# Fitting a nanobody to an ArsR-type helix-turn-helix domain

How do you grip a surface where small greasy patches lie among histidines and charges? Carbon wants close cover, but any polar group buried along the way needs a partner to replace its water. That was the problem posed by our target, an HTH ArsR-type domain-containing protein from the Bacteroidota/Chlorobiota group.

The target: MVSTGVSTEGAACACTPVTAHLDVQEVEALAAQLKALAHPIRLRMVDLIHAHGGQLCVCEFEQHFDVKQPTISHHLKILREAGLIRSRQEGAWVHHAVEPAAFAHLRALMARFAAEGEVPSPETAIRTA

The starting nanobody: QVQLQESGGGLVQAGGSLRLSCAASGNISSIFEEGWYRQAPGKEREFVASIESDGNIDYADSVKGRFTISRDNAKNTVYLQMNSLKPEDTAVYYCAVTQFPRGRGGEIKEYWGQGTQVTVSS

Co-folded model of the target and the binder:
């Protein structure tokens, strides 16, 4: 049974309308990158790659983590597929570097949220029923 | 320390099913991620599936759609349901957990089980 929705159009909100700054595709892309960073191993991996100027090989991660190479390789793949790092084969070595453009976009988002927004005064925020 | 005990391995014909179990005991309060890896003869150990404490699940492409990872928090046990098994799935399957200690100064630690053999005959 499809219930007819109860309309609330009669209870109009007198608040100032607000639209989101990010469209749906931007939200999905940024959320995927944030999800890739939301892991303790992956966050530390990005930190280590950045600190070493992009010349850290997989074997060196084992010196910084108490985890084994299969786990390290798994997490590096997740970071790469999210566009947060790039990898380059050089002979027998694979080198990793952070992707600065991806982090510039994330930084811009975080900076916008950290900025104080305009807060409506109590007089303009009060509405009569 | 975390102790891991795998079970449920064995011999099965192609197309069959097995369910692996990994029971965790010891200092388990800060386990962040639990997962399964496998190692076929002569090959490197590879990722199969994982489940994070927030319920986020990931699978290797080779097993997606056939394998299902799940967790029973009351039993501190992680399961790997393996359906539609192929000879290529033959390997020793290892349970692994990653512990993220709470508080300052803790290090991420990983613990492994001893493995359980899965053999899929054609």
């Amino acid at each position: 049974m499809v219930s007819t929705g109860v309309s609330t159009e009669g209870a109009a909100c007198a608040c100032t309308p607000v639209t989101a700054h990010l469209d749906v595709q931007e939200v999905e892309a940024l959320a995927a990158q944030l999800k890739a960073l939301a892991h303790p191993i992956r966050l530390r991996m990005v930190d280590l790659i950045h600190a070493h100027g992009g010349q850290l090989c997989v074997c060196e991660f084992e010196q910084h983590f108490d985890v084994k190479q299969p786990t390290i390789s798994h997490h590096l793949k997740i970071l790469r597929e999210a566009g947060l790092i790039r990898s380059r084969q050089e002979g027998a070595w694979v080198h990793h570097a952070v992707e600065p453009a991806a982090f510039a976009h994330l930084r811009a988002l975080m900076a916008r949220f950290a900025a104080e927004g305009e807060v409506p005064s109590p007089e303009t925020a009060i509405r009569t029923a | 320390q975390v102790q891991l005990q795998e079970s449920g391995g064995g011999l099965v014909q192609a197309g069959g099913s097995l369910r692996l179990s990994c029971a965790a005991s010891g200092n388990i309060s800060s386990i962040f991620e639990e997962g399964w890896y496998r190692q076929a003869p002569g090959k490197e150990r590879e990722f199969v599936a994982s489940i994070e404490s927030d319920g986020n699940i990931d699978y290797a492409d080779s097993v997606k759609g056939r394998f299902t990872i799940s967790r029973d928090n009351a039993k501190n046990t992680v399961y790997l349901q393996m359906n539609s098994l192929k000879p290529e799935d033959t390997a020793v399957y290892y349970c692994a957990v990653t512990q993220f200690p709470r508080g300052r100064g803790g290090e991420i630690k990983e613990y492994w089980g001893q493995g359980t053999q899965v053999t899929v005959s054609s």

All structures and shifts in binding here were computed, and none was checked by measurement. Numbering runs sequentially along each chain, without an antibody scheme. Every change was made in the nanobody, on the best design so far, which I will call the incumbent.

## Phe32 to Trp, Ser50 to Arg, Asp58 to Leu, Ile108 to Val

At the start, Phe32 in CDR1 lay against the target's His39 and Pro40, and Ile108 in CDR3 against its Ile41. In CDR2, Ser50 and Asp58 grazed target His74, the latter also Ile78.

Predicted affinity following these changes turned out far lower, so the start remained the incumbent. No reliable pose emerged. The larger Trp and Arg may have crowded the histidines, but that is a guess.

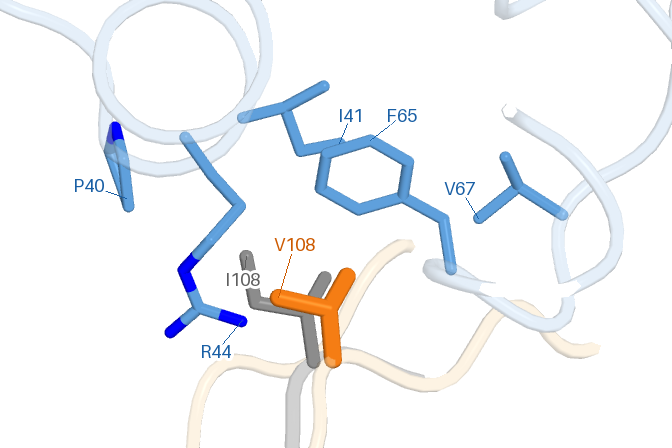
Ile108 to Val near target Pro40, Ile41 and Phe65, with the old side chain gray, the new one orange and target residues blue. Only one of the repeated predictions is pictured each time, with dashes for its possible hydrogen bonds; the text goes by what most predictions agree on, which may be fewer bonds.

## Phe32 to Ile, Thr98 to Leu

Phe32 covered the target's His39 and Pro40, while Thr98 in CDR3 only brushed its Ile41.

As a result of this pair, much predicted affinity was gained, and the design became the incumbent. Ile32 kept the same partners, Leu98 rested on target Thr71, and the binder's Ser50 and Asp58 engaged target His74. Trimming a ring and adding carbon nearby may have seated the whole face better, though neither change can be credited alone.

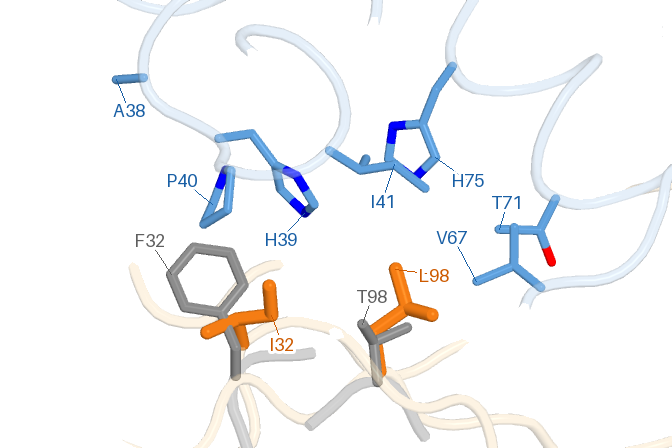
Phe32 to Ile and Thr98 to Leu, with target His39, Pro40, Ile41 and Thr71.

## Ile32 to Val, Glu33 to Asp, Phe100 to Leu, Ile108 to Tyr

Ile32, Phe100 and Ile108 all met the target's Pro40, with Ile32 also on His39 and Ile108 on Ile41. Glu33 hydrogen-bonded to target His39 and His75.

This design was predicted to bind far more weakly than the incumbent and was dropped. Asp33 kept its hydrogen bonds, but Val32 and Leu100 let go of Pro40, and Tyr108 traded target Ile41 for Phe65. Thinner cover over the hydrophobic patch was a plausible cause.

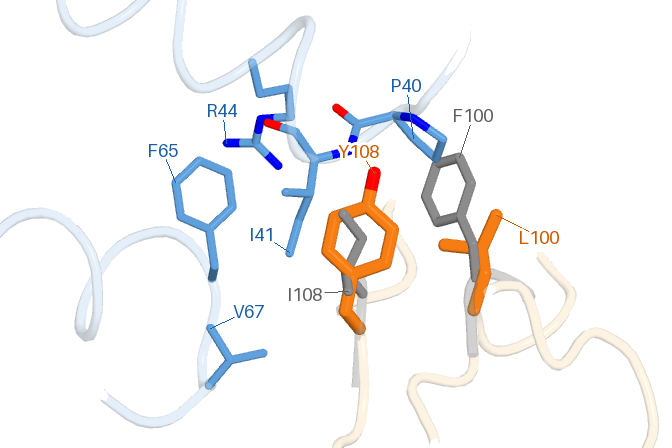
Ile108 to Tyr and Phe100 to Leu, with target Pro40, Ile41 and Phe65.

## Glu33 to Arg, Asp58 to Ala

Glu33 bridged the target's His39 and His75, and Asp58 leaned on its His74.

In this variant, modelled recognition of the target was far poorer, and the incumbent stayed. The complex could not be placed with confidence. Arginine cannot accept hydrogen bonds through its side chain as glutamate does, which may have mattered between histidines.

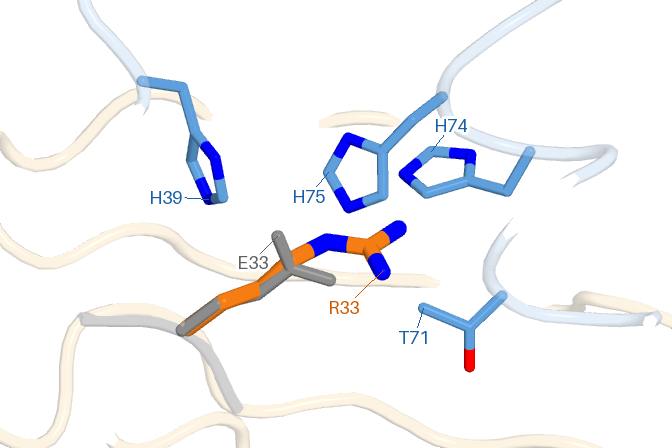
Glu33 to Arg laid onto the earlier design's pose, with target His39, His74 and His75.

## Ser30 to Asp, Asp58 to Asn, Glu107 to Arg, Glu110 to Gln

Ser30 and Glu107 had no lasting partners, and Asp58 touched target His74. Glu110 in CDR3 lay on the target's Val67 and hydrogen-bonded to its Thr71 and Lys68 backbone.

Introduced into the incumbent, these changes produced a predicted gain in binding, and all were carried forward. Gln110 kept those contacts and paired backbones with target Asp66. Asn58 stayed on His74, Arg107 skimmed target Gln63 and His64, and Asp30 remained free. Elsewhere, the binder's Asn56 reached target Lys35, its Asp61 formed a salt bridge with Lys77, and its Leu98 met Val67. Shedding negative charge near the target's Asp66 may have helped.

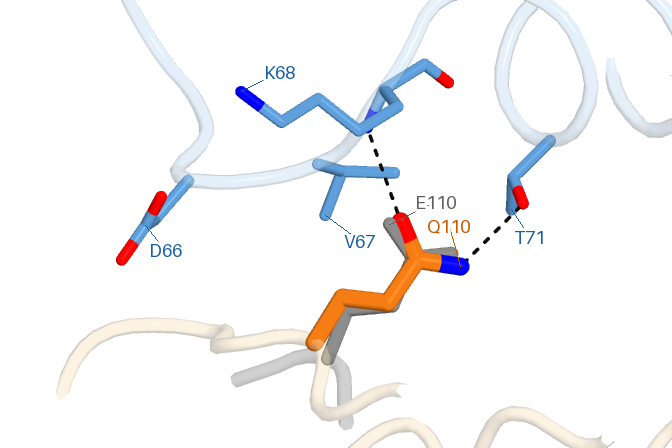
Glu110 to Gln, with target Asp66, Val67, Lys68 and Thr71.

## Ile32 to Phe, Asn58 to Asp, Leu98 to Thr, Gln110 to Glu

These changes restored starting residues. Ile32 sat on the target's His39 and Pro40, Asn58 on His74, Leu98 on Val67 and Thr71, and Gln110 along Asp66 to Thr71.

Computed affinity turned out far lower, and the incumbent stood. Phe32 and Glu110 kept their partners, but Thr98 lost both of leucine's, Asp58 loosened, and the binder's Glu33 lost its bond to target His75. This supported the idea that Ile32 and Leu98 together seated the interface.

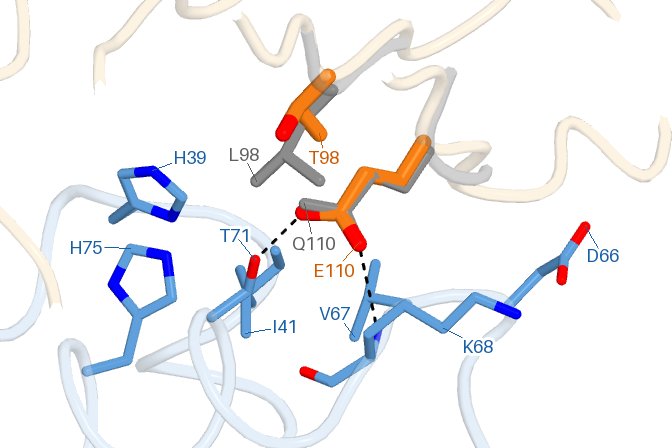
Gln110 to Glu and Leu98 to Thr, with target Ile41, Asp66, Val67 and Thr71.

## Glu52 to Met, Arg107 to Glu

Glu52 in CDR2 touched target His39 and formed a salt bridge with Arg42. Arg107 skimmed the target's Gln63 and His64.

As a result, predicted affinity was lost, and neither change was kept. Met52 still met His39 but had no charge to offer Arg42. Glu107 found a salt bridge with target Arg44, which apparently did not compensate.

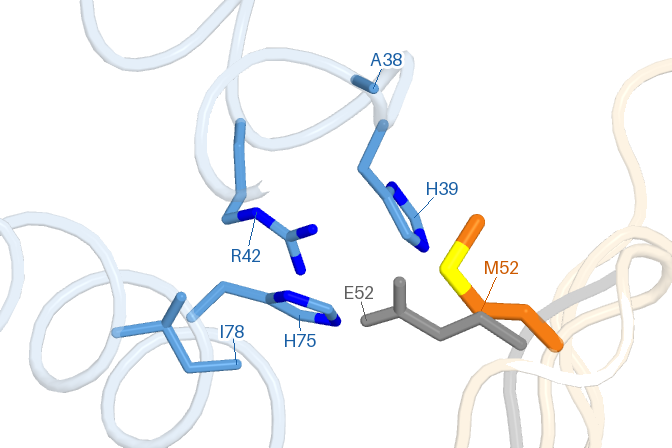
Glu52 to Met, with target His39 and Arg42.

## Glu33 to Tyr, Lys109 to Asn

Glu33 held the target's His39 and His75, while Lys109 in CDR3 formed a salt bridge with its Asp66.

This binder was expected to bind far more weakly than the incumbent and was set aside. Tyr33 lay against target His74 and His75 without glutamate's hydrogen bonds, and Asn109 touched Asp66 without a charge. Extra contacts appeared elsewhere, but seemingly could not replace these polar pairings.

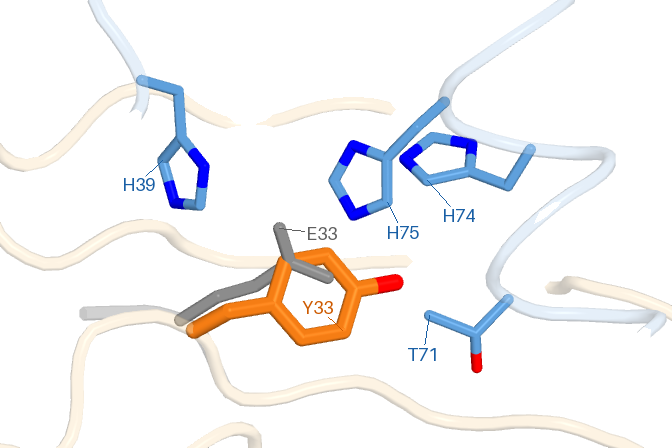
Glu33 to Tyr, with target His39, His74 and His75.

## Asn56 to Glu, Leu98 to His, Phe100 to Trp, Ile108 to Trp

Asn56 rested on target Lys35, and Leu98 on Val67 and Thr71. Phe100 and Ile108 shared the target's Pro40, with Ile108 now also covering Ile41 and Phe65.

Predicted recognition was far poorer in this variant, leaving the incumbent in place. Both tryptophans kept the old partners, Glu56 hardly reached Lys35, and His98 swapped Val67 for Ile41. A polar ring among greasy neighbours may have been costly, as may the added bulk.

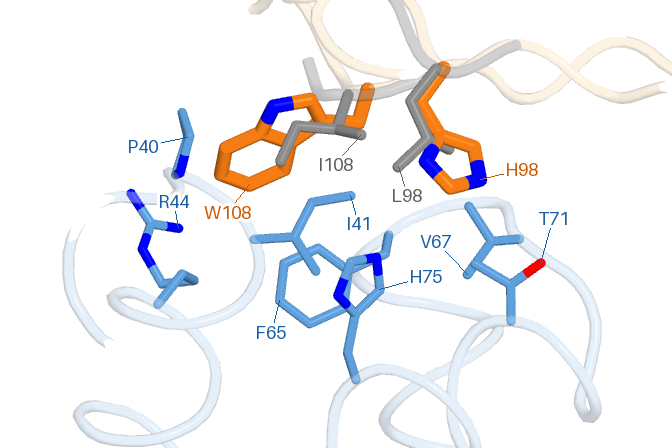
Ile108 to Trp and Leu98 to His, with target Ile41, Phe65, Val67 and Thr71.

## Asp54 to Glu, Leu98 to Tyr

Asp54 in CDR2 had no regular partner. Leu98 lay on the target's Val67 and Thr71.

These changes produced a large loss in modelled binding and were discarded. Glu54 grazed target Ala38 and His39, while Tyr98 kept leucine's partners, added Ile41 and hydrogen-bonded to Thr71. The contacts did not explain the loss, although a ring may fit poorly here.

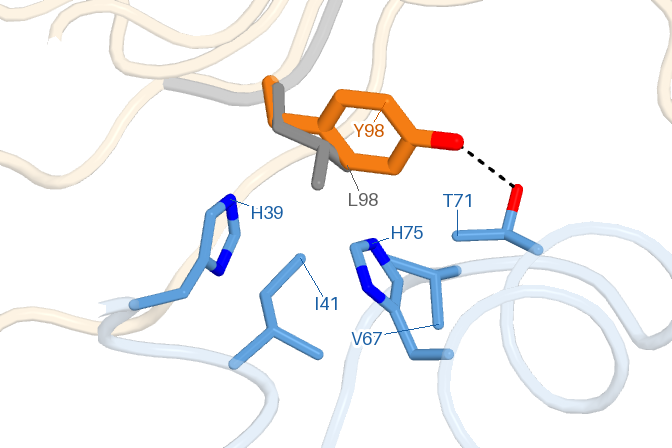
Leu98 to Tyr, with target Ile41, Val67 and Thr71.

## Asn58 to Ser, Phe100 to Arg, Arg107 to Lys, Gln110 to Tyr

Asn58 met target His74, Phe100 met Pro40, and Arg107 brushed Gln63 and His64. Gln110 hydrogen-bonded to the target's Asp66, Lys68 and Thr71.

Predicted affinity turned out lower, so the incumbent remained. Lys107 settled onto target Gln63 through Phe65, but Ser58 loosened and Arg100 left Pro40. Tyr110 exchanged glutamine's hydrogen bonds for one to target His75, and the binder's Leu98 shifted to target Ile41. The losses probably outweighed the additions.

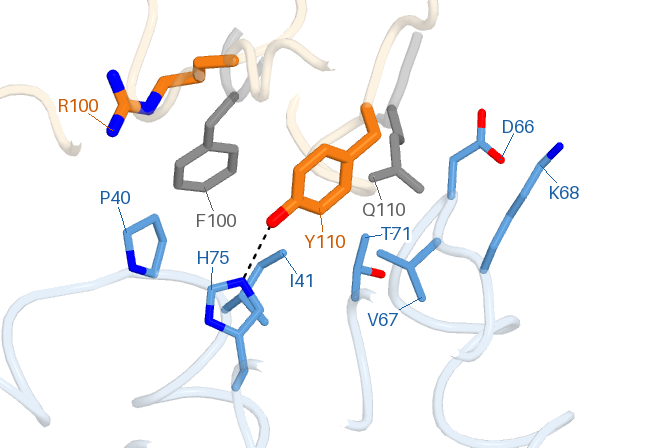
Gln110 to Tyr and Phe100 to Arg, with target Pro40, Asp66, Thr71 and His75.

## Leu98 to Ile, Phe100 to Leu

Leu98 covered the target's Val67 and Thr71, and Phe100 its Pro40.

Computed affinity was essentially neither gained nor lost, and the incumbent was retained. Ile98 moved to target Ile41, while Leu100 stayed on Pro40. Both positions seemed to tolerate another medium-sized hydrophobic side chain.

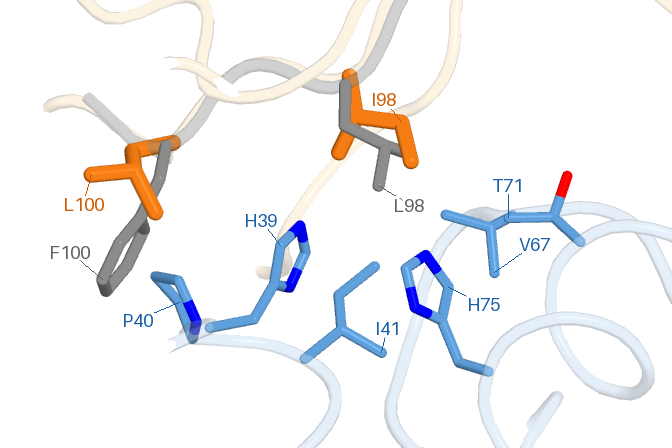
Leu98 to Ile and Phe100 to Leu, with target Pro40, Ile41 and Val67.

## Ile32 to Leu, Glu52 to Gln, Ile108 to Trp, Lys109 to Arg

Ile32 and Ile108 flanked the target's Pro40. Glu52 and Lys109 formed salt bridges with its Arg42 and Asp66, respectively.

This design was predicted to bind more weakly than the incumbent and went no further. Leu32 and Trp108 preserved their contacts, but both salt bridges disappeared, a likely cost. Even the still positive Arg109 scarcely reached Asp66.

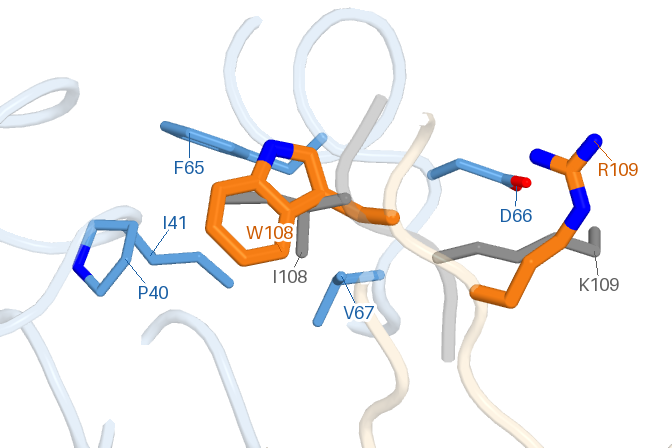
Ile108 to Trp and Lys109 to Arg, with target Pro40, Ile41, Phe65 and Asp66.

## Ile57 to Thr, Asn58 to Asp, Phe100 to Leu, Gln110 to Glu

Ile57 had no steady partner. Asn58 touched the target's His74, Phe100 its Pro40, and Gln110 its stretch from Asp66 to Thr71.

In this variant, expected recognition was poorer, and the incumbent held. The contacts hardly changed and so offered no explanation. Since Leu100 had been tolerated earlier, I suspect the restored acids, which are costlier to bury than amides.

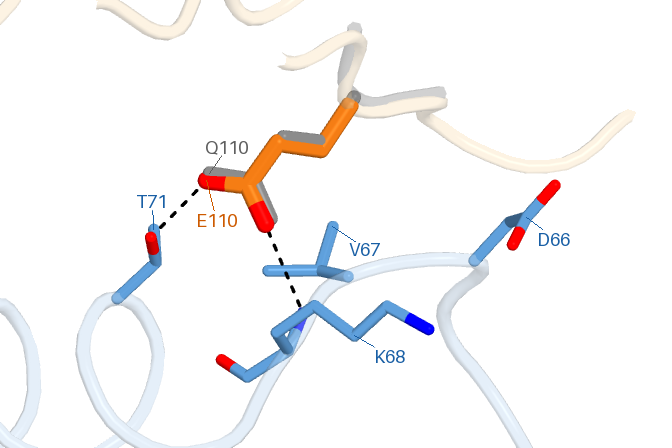
Gln110 to Glu, with target Asp66, Val67, Lys68 and Thr71.

## Ile32 to Tyr, Glu52 to Met, Arg102 to Thr, Arg107 to Glu

Ile32 lay on target His39 and Pro40, and Glu52 paired with Arg42. Arg102 was free, while Arg107 grazed the target's Gln63 and His64.

Introduced into the incumbent, this set produced a large predicted loss in binding and was rejected. Met52 gave up the salt bridge, Glu107 approached the like-charged target Asp66, and Thr102 stayed free. Tyr32 kept its partners, but the binder's Glu33 lost target His75, as it had beside Phe32. A ring at 32 may unsettle that neighbour.

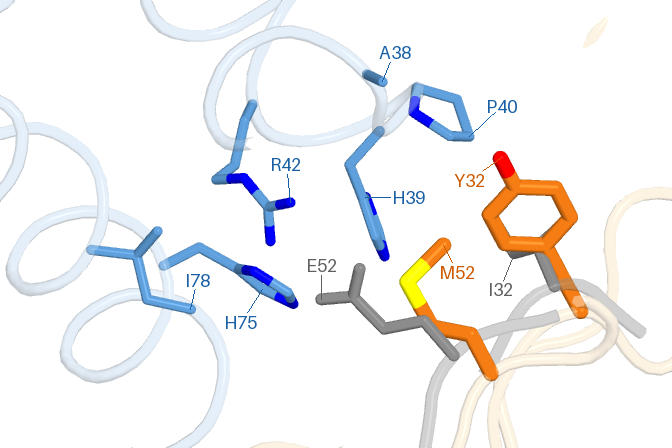
Ile32 to Tyr and Glu52 to Met, with target His39, Pro40, Arg42 and His75.

## Ser50 to Gly, Asn56 to Ser

Ser50 lightly touched the target's His74, and Asn56 rested on its Lys35.

Predicted affinity turned out about the same, and the incumbent stayed. Gly50 lost contact, Ser56 nearly did, and the binder's Lys109 parted from target Asp66. These contacts apparently contributed little.

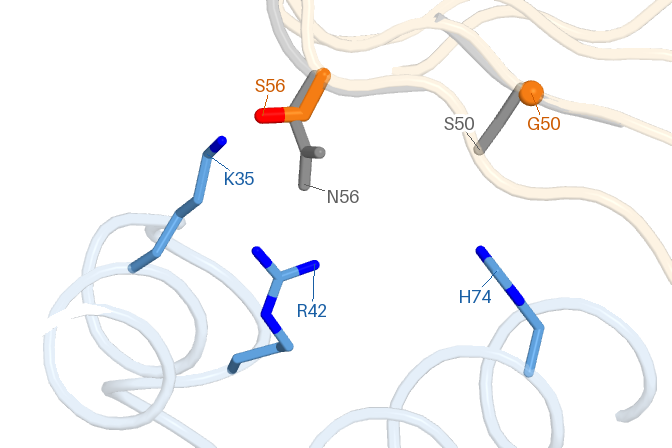
Asn56 to Ser and Ser50 to Gly, with target Lys35 and His74.

## Ile32 to Glu, Glu33 to Gln, Asn58 to Asp, Lys109 to Arg

Ile32 covered the target's His39 and Pro40, Glu33 bonded to His39 and His75, Asn58 touched His74, and Lys109 paired with Asp66.

Much modelled affinity was lost as a result, and the incumbent was kept. No dependable pose was found. Moving the acid from between the histidines onto a hydrophobic contact may have spoiled both sites.

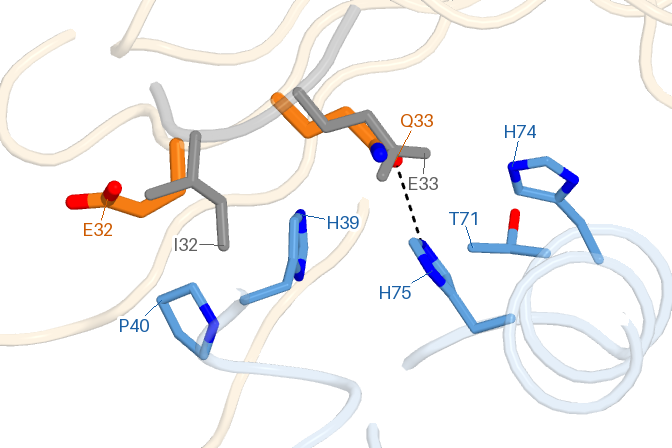
Glu33 to Gln and Ile32 to Glu, with target His39, Pro40 and His75.

## What this target wants from a binder

The best design carried Ser30 to Asp, Phe32 to Ile, Asp58 to Asn, Thr98 to Leu, Glu107 to Arg and Glu110 to Gln. It was predicted to bind far better than the start, with a confidently modelled interface.

Its sequence: QVQLQESGGGLVQAGGSLRLSCAASGNISDIIEEGWYRQAPGKEREFVASIESDGNINYADSVKGRFTISRDNAKNTVYLQMNSLKPEDTAVYYCAVLQFPRGRGGRIKQYWGQGTQVTVSS

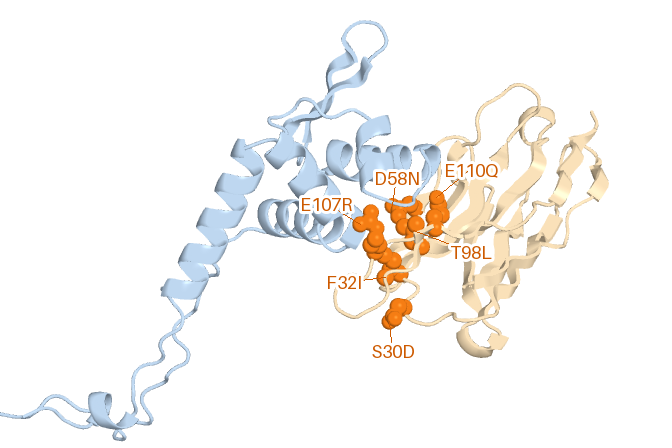
The whole final complex, with the target pale blue, the binder pale orange and side chains that differ from the start as orange spheres.

Because changes always came in groups, preferences at single positions remain inferences. The predictions favored fitted hydrophobic cover over the target's Pro40, Ile41 and Val67: Ile at binder positions 32 and 108, Leu or Ile at 98, and Phe or Leu at 100.

Around that core, they favored the binder's Glu33 between target His39 and His75, and its Glu52 facing Arg42. Neutral amides suited binder position 58, on target His74, and 110, along the Asp66 to Lys68 loop, with a positive residue at 107. The framework's Tyr37, Arg45, Phe47, Asp61 and Trp112, never varied, met the target from Lys68 to Lys77. Binder positions 50 and 56, and the salt bridge from Lys109, looked less important.

The predictions argued against rings at 32 or 98, greater bulk at 108, acids at 58, 107 or 110, and replacing Glu33 or Glu52. Here, the shape and charge of a side chain seemed to matter more than how much of the target it touched.